Substitutions in a nanobody against Killer protein

The target is Killer protein from Enterobacteriaceae: MIMNFRHKGLRDLFLLGKTSGVIPTQVKRLRHRLAVIDAACCLADIDMPGYRLHPLSGDRDGIWAISVSGNWRITFEFVNGDAYILDYEDYH

The starting nanobody, numbered sequentially along its chain, is: QLQLVESGGGLVQAGGSMRLSCAASGTILLYIVGWHRQAPGKQRELVAKIRGGRTKYDDSVKGRFTISRDNTKNTVYLQMNSLKVEDTAVYYCAAIEPSYYFPEYWGQGTQVTVSS

Backbone model:
């Protein structure tokens, strides 16, 4: 279950269906990825084709990332079937 | 800023049923609301949680307990069936706003005692 968000636009999309805080061309992909994360019981449930699920390293140890489109990622912590601190980032 | 008040606890015989209520002072529509319990000498544990129509249960209560909500009354319920002596605990209602600042709101708790 998704427990909280760092990114307000991502929160508003997931909880309220509001699209104004995210990239419009990514809305469908974001909704699908959020639904997968919310329903997941373990990390393997998030390891979908094209998501490129991977852990971050260094100062971001314990954080997981999935691809959305181009350089855009959803990042999160995942503990005992719950997802925390969801963020929406552009990797440069 | 959100206040939570639990009610419905008490003494019940094993195999019995009980319903707990958690009344909120404001809207809980976007909150994750959960029931936790703490038995004497044990750590507080999650029993069940709800957000929208999605629920999650601890394995020890699955099939016996049901969490539900009434958004018009800002109230969350825990229906407890087939109660066991091991379910004896103080039951707490908690609400979490889904933001990374983690404002948590807790009730004062209600005692549930299951006698054999």
């Amino acid at each position: 279950m998704i427990m909280n968000f760092r990114h307000k636009g991502l929160r508003d999309l997931f909880l309220l269906g509001k699209t104004s805080g995210v990239i419009p061309t990514q809305v469908k992909r974001l909704r699908h990825r959020l639904a997968v994360i919310d329903a997941a019981c373990c990390l393997a449930d998030i390891d979908m084709p094209g998501y490129r699920l991977h852990p971050l390293s260094g100062d971001r140890d314990g954080i997981w990332a999935i691809s959305v489109s181009g350089n855009w990622r959803i990042t999160f912590e995942f503990v005992n079937g719950d997802a925390y601190i969801l963020d929406y980032e552009d990797y440069h | 800023q959100l206040q939570l008040v639990e009610s419905g606890g008490g003494l019940v015989q094993a195999g019995g049923s009980m319903r707990l209520s958690c009344a909120a002072s404001g809207t809980i529509l976007l909150y994750i609301v959960g029931w936790h319990r703490q038995a004497p000498g044990k750590q507080r544990e999650l029993v069940a949680k709800i957000r929208g129509g999605r629920t999650k249960y601890d394995d020890s209560v699955k099939g016996r307990f049901t969490i539900s909500r009434d958004n018009t009354k800002n109230t969350v319920y825990l229906q407890m069936n087939s109660l066991k002596v091991e379910d004896t605990a103080v039951y707490y209602c908690a609400a979490i706003e889904p933001s990374y600042y983690f404002p948590e709101y807790w009730g004062q708790g209600t005692q549930v005692t299951v006698s054999s």

All complexes here are computer models, and the binding outcomes drawn from them are predictions rather than measurements.

The first step makes R51->G and R54->G in the binder's CDR2 loop. Both arginines lie against target M1 and form salt bridges with target D38, and R51 also touches target F14 and hydrogen-bonds to the backbone of target I2. The prediction is that this variant will lose much of its affinity. It has no reliable modelled position on the target. Removing both side chains probably costs too much packing and charge pairing, and the starting sequence remains the working design.

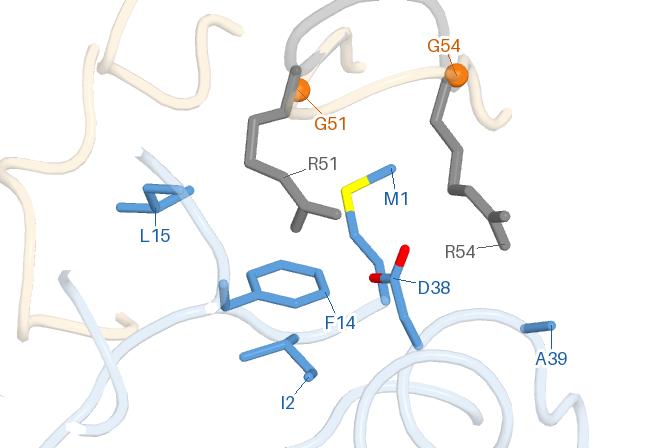
R51->G and R54->G are overlaid on the earlier pose near target M1, I2, F14 and D38, with old side chains gray, new ones orange and target residues blue. In every panel, a dashed line is a polar contact in that particular model; only those that persist from model to model count as bonds in the text.

The next step pairs I32->L in CDR1 with R54->H. Binder I32 rests on target M3, while binder R54 meets target M1 and both the side chain and backbone of target D38. In the model, this variant loses affinity heavily. Its placement is uncertain, so contacts cannot show which substitution is responsible, and neither is kept.

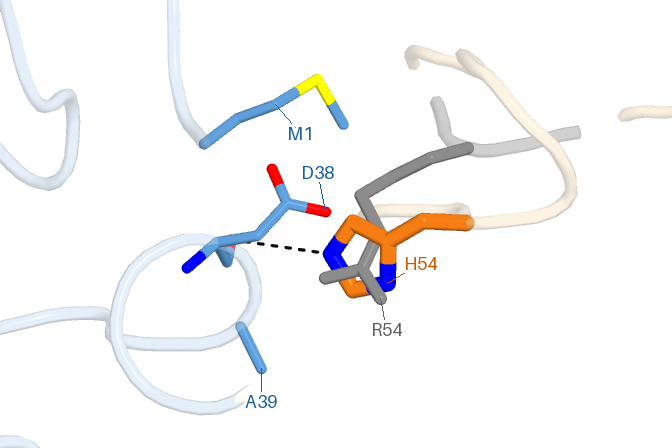
R54->H is shown with target M1, D38 and A39.

The same positions now take I32->V and R54->V, again replacing the isoleucine on target M3 and the arginine on target M1 and D38. For this variant, predicted binding improves greatly, and it becomes the working design. Binder V32 touches both target M1 and M3, while V54 keeps target M1 and gives up D38. Elsewhere, binder L30 reaches target L15, binder P98 gains a backbone hydrogen bond with target F5, and binder K56 trades its salt bridge with target D82 for contact with M1. The compact valines may let the binder settle more snugly around the two methionines, though neither can be credited alone.

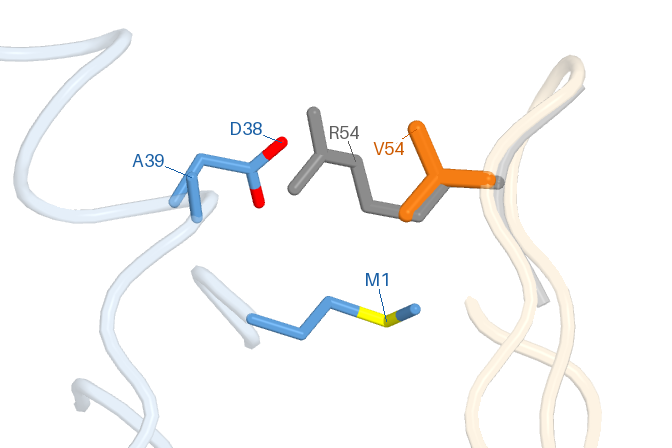
R54->V is shown with target M1, D38 and A39.

Next come V54->D and, in CDR3, Y100->I. Binder V54 touches target M1. Binder Y100 lies against target N4, R6 and I85, with hydrogen bonds to R6 and the F5 backbone. The bottom line is much poorer predicted binding, and both are dropped. Binder I100 keeps the packing and backbone bond but lacks the hydrogen bond to target R6, and binder D54 sits near the equally negative target D38. That repulsion is a likely contributor, and a new salt bridge from binder E97 to target R11 does not compensate.

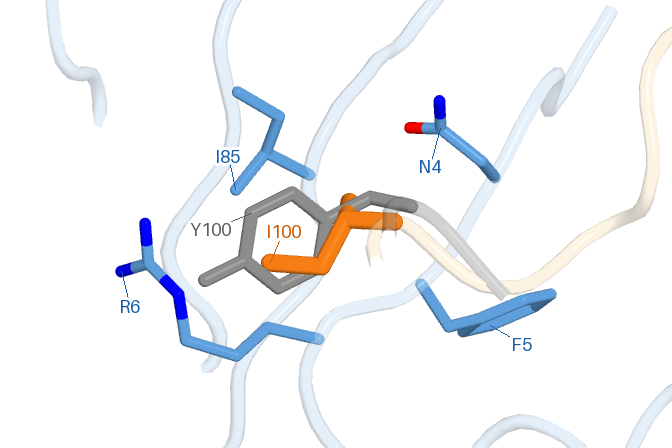
Y100->I is shown with target N4, F5, R6 and I85.

The following step combines G52->K with S99->G. Binder G52 has no consistent partner, and binder S99 only grazes target N4, F5 and R11. The modelled interface is plausibly far less stable, so the working design stands. No dependable arrangement emerges, and the sparse original contacts do not explain the loss. One possibility is that glycine makes CDR3 too flexible between P98 and Y100, which both bond to the target's backbone.

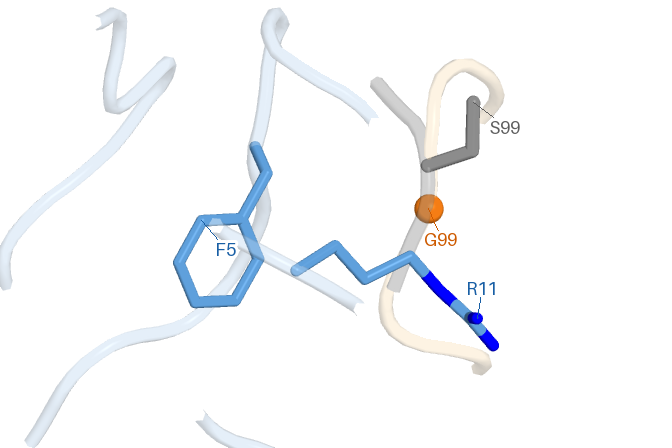
S99->G is shown with target F5 and R11.

Another step makes R51->K and Y101->F. Binder R51 engages target M1, I2, F14 and D38, whereas binder Y101 merely brushes target R6. Predicted affinity goes down sharply, and the pair is discarded. The model cannot place this variant with confidence. Lysine keeps the charge but lacks arginine's flat guanidinium group, which may be needed to reach target D38 and the I2 backbone together. An effect of the missing tyrosine hydroxyl cannot be excluded.

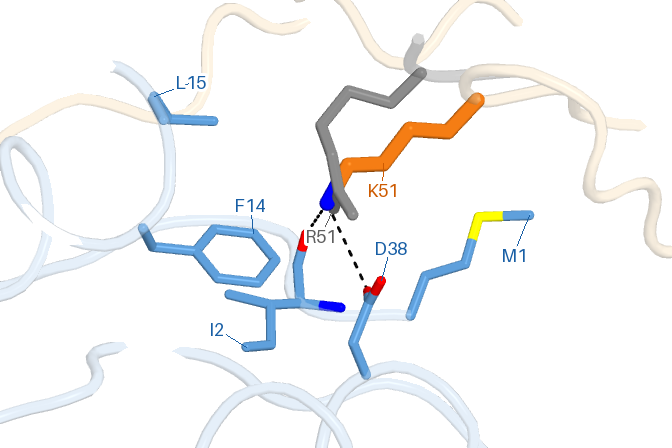
R51->K is shown with target M1, I2, F14, L15 and D38.

Within CDR3, the next substitutions are P98->M and S99->G. Binder P98 sits against target R11 and L15 and shares a backbone hydrogen bond with target F5, while S99 makes only glancing contacts. This variant is expected to lose a great deal of affinity and is set aside. Binder M98 touches target I2, M3 and L15 but not R11, and neither it nor Y100 bonds to the target F5 backbone. Replacing a rigid proline and adding a glycine probably loosens the loop that aligns those bonds.

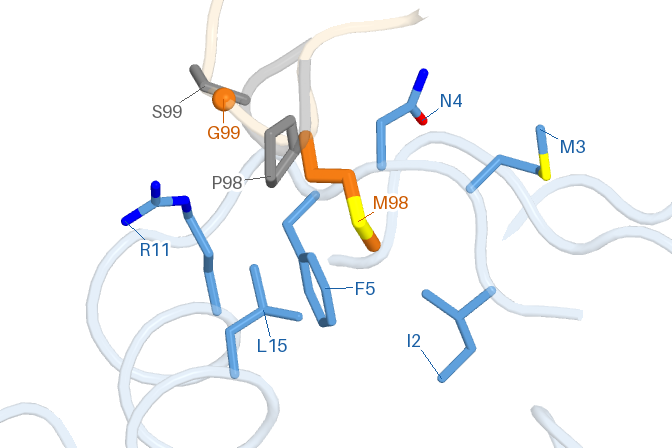
P98->M and S99->G are shown with target I2, M3, N4, F5, R11 and L15.

P98->M is then paired with L29->I. Binder L29, in CDR1, has no lasting target contact, and P98 meets target F5, R11 and L15 as before. The variant loses much of its computed affinity and is not kept. Binder I29 stays out of contact, and M98 again leaves target R11 for I2 and M3. This time the backbone bonds to target F5 survive, so their loss cannot be the whole explanation. Proline's own shape and fit seem to matter.

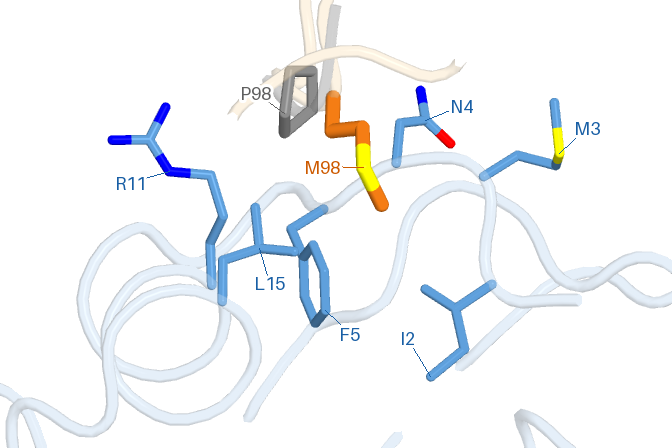
P98->M is shown with target I2, M3, N4, F5, R11 and L15.

Back in CDR2, a step makes R51->G and G52->K. Binder R51 holds target M1, I2, F14 and D38, while G52 holds nothing steadily. Modelled binding deteriorates severely, leaving the working design unchanged. Binder G51 hardly reaches target M1, and K52 leans on target F14 without restoring the salt bridge or backbone bond. A positive charge next door apparently cannot stand in for the arginine.

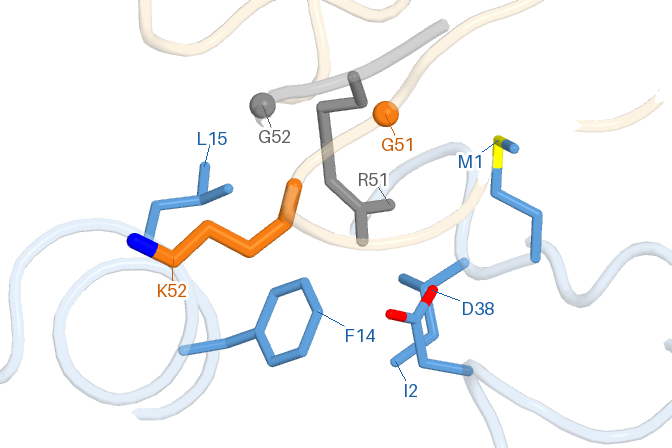
R51->G and G52->K are shown with target M1, I2, F14, L15 and D38.

The next step joins G52->K to P98->M, replacing the unengaged glycine and the proline that meets target F5, R11 and L15. The net prediction is far poorer binding, and neither is adopted. Binder K52 only skims target L15. Binder M98 keeps its backbone bond but again exchanges target R11 for I2 and M3, and binder Y100 loses its packing against target N4. This recurring pattern points toward the proline substitution as the cause.

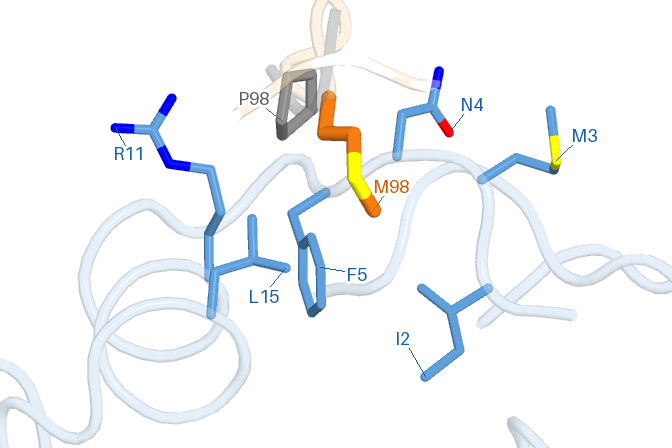
P98->M is shown among target I2, M3, N4, F5, R11 and L15.

K56->F and S99->R follow. In the working design, binder K56 touches target M1 and hydrogen-bonds to the backbone of target A40 and G81, and binder S99 lies at the edge of target N4, F5 and R11. The interface is predicted to be much less stable, so both are dropped. There is no trustworthy pose to inspect. Phenylalanine cannot make lysine's side-chain hydrogen bonds, and the new arginine might repel target R11, so either could contribute.

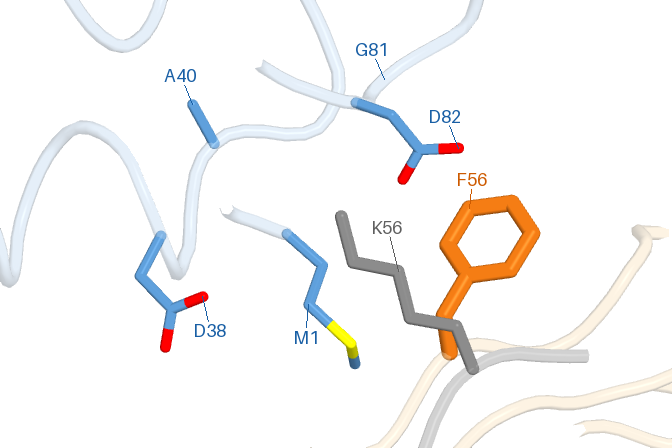
K56->F is shown with target M1, D38, A40, G81 and D82.

The following step makes R51->L and I96->F. Binder R51 packs against target M1 and F14 and bonds to I2 and D38, while binder I96 lightly touches target M3 and N4. Predicted affinity falls steeply, and the working design stays. The variant finds no convincing placement. Leucine could supply nonpolar contact but none of arginine's polar bonds, which fits the other losses at position 51, although the bulkier F96 may also interfere.

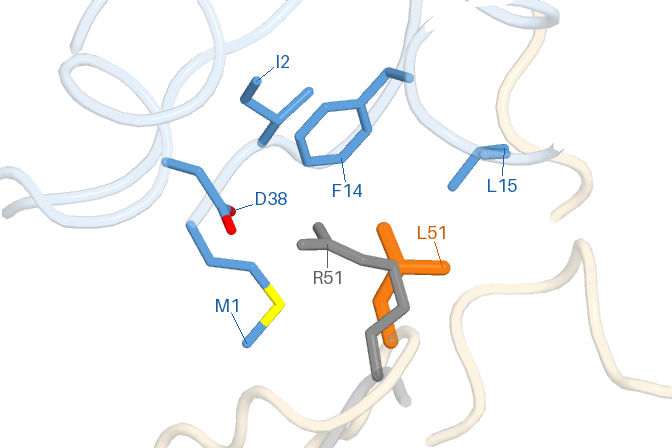
R51->L is shown with target M1, I2, F14, L15 and D38.

G52->K is now combined with E97->D. Binder G52 has no regular contact, and binder E97 only brushes target M3 and N4. The prediction is that this variant will gain affinity, and it becomes the working design. Binder K52 hydrogen-bonds to the backbone of target L15, while D97 remains as peripheral as the glutamate. The new bond may explain the gain, but the two substitutions are not tested separately. The earlier losses with K52 may therefore reflect the substitutions that accompany it there.

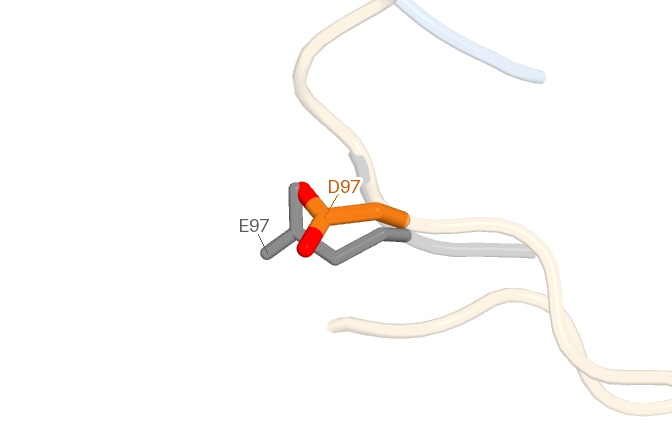
E97->D is shown, with no target residue close enough to be drawn.

On this background, L29->I and P98->M are tried again. Binder L29 still lacks a steady partner, and P98 still meets target F5, R11 and L15. The variant loses predicted affinity by a wide margin and is discarded. Binder M98 spreads over target I2, M3, F5 and L15 with its backbone bond intact, and binder Y101 gains a hydrogen bond to target R6. Added contacts apparently do not make up for proline's rigidity or its fit against target R11.

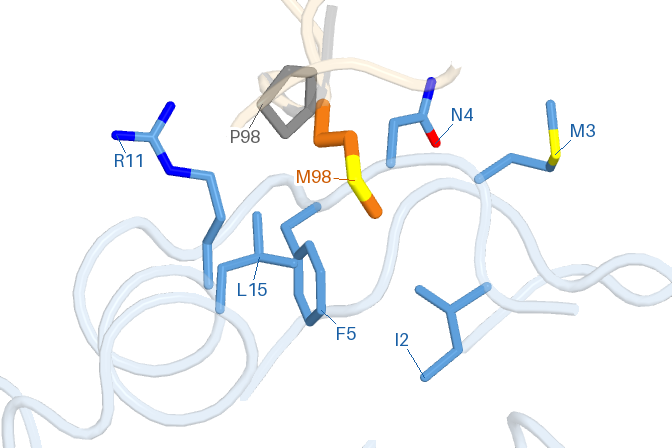
P98->M is shown beside target I2, M3, N4, F5, R11 and L15.

P98->M and S99->G are also applied to this working design, replacing the proline on target R11 and L15 and the lightly engaged serine beside it. Computed binding deteriorates greatly, and neither is kept. Binder M98 touches target I2, M3, N4 and L15 and retains the bond to F5, while binder Y100 loses target I85. A less well-organized CDR3 is again a reasonable inference.

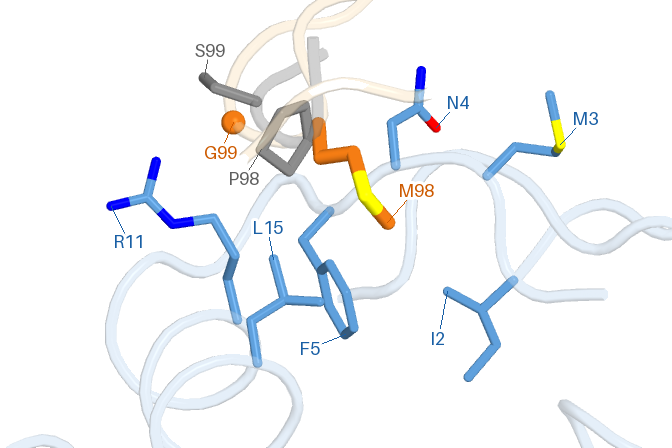
P98->M and S99->G are shown beside target I2, M3, N4, F5, R11 and L15.

Another step makes V32->W and R51->K. Binder V32 nestles against target M1 and M3, and binder R51 engages target M1, I2, F14 and D38. The bottom line is much weaker predicted binding, and the pair is dropped. The model gives no secure placement. Tryptophan may crowd the methionines, and lysine may again fail to reproduce arginine's bonds, but their effects cannot be separated.

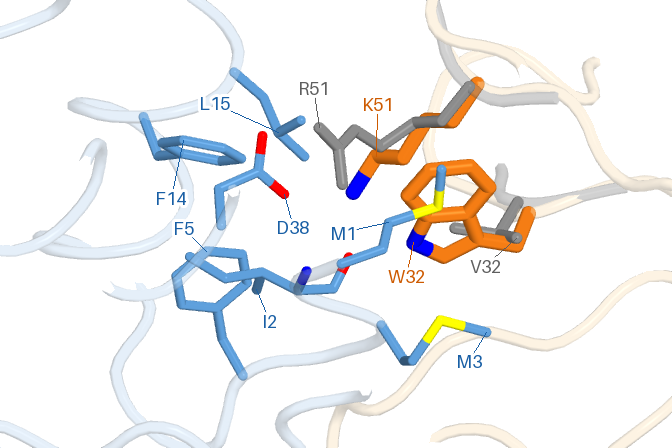
R51->K and V32->W are overlaid on the earlier pose near target M1, I2, M3, F14 and D38.

The best design overall carries I32->V, G52->K, R54->V and E97->D. Its interface is modelled with confidence, and it is predicted to bind far better than the starting nanobody.

Its sequence is: QLQLVESGGGLVQAGGSMRLSCAASGTILLYVVGWHRQAPGKQRELVAKIRKGVTKYDDSVKGRFTISRDNTKNTVYLQMNSLKVEDTAVYYCAAIDPSYYFPEYWGQGTQVTVSS

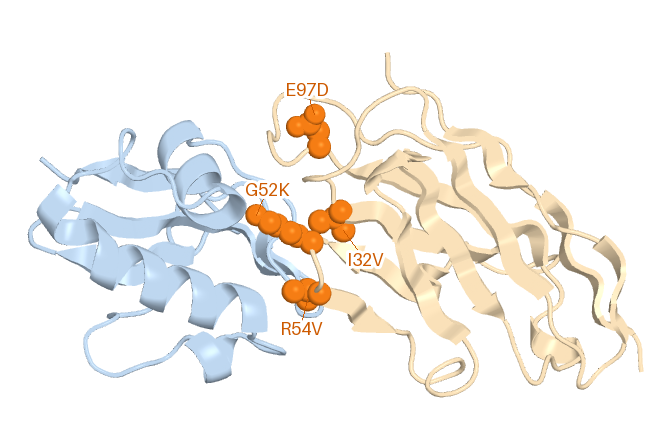
The whole final complex is shown with the target pale blue, the binder pale orange and the side chains that differ from the start as orange spheres.

The predictions favor a binder that wraps the target's N-terminal methionines. Binder V32 and K49 cover target M1 and M3, and binder R51, V54 and K56 add to the packing around M1. Compact valines at 32 and 54 are favored as a pair. Around this nonpolar patch, the models favor arginine at 51 for target D38 and the I2 backbone, and they retain lysine at 49 for target D82. Lysine at 52, introduced together with aspartate at 97, reaches the backbone of target L15, while binder L30 covers target L15 and L16.

In CDR3, the predictions favor proline at 98 against target R11 and L15, and tyrosine at 100 against target N4, F5, R6 and I85, both with backbone bonds to F5. They argue most consistently against replacing binder R51 or P98, even when the replacement keeps the charge or adds contacts. More tentatively, since each comes with a second substitution, they disfavor a negative charge at 54, a bulky ring at 32 or 56, and glycine or arginine at 99.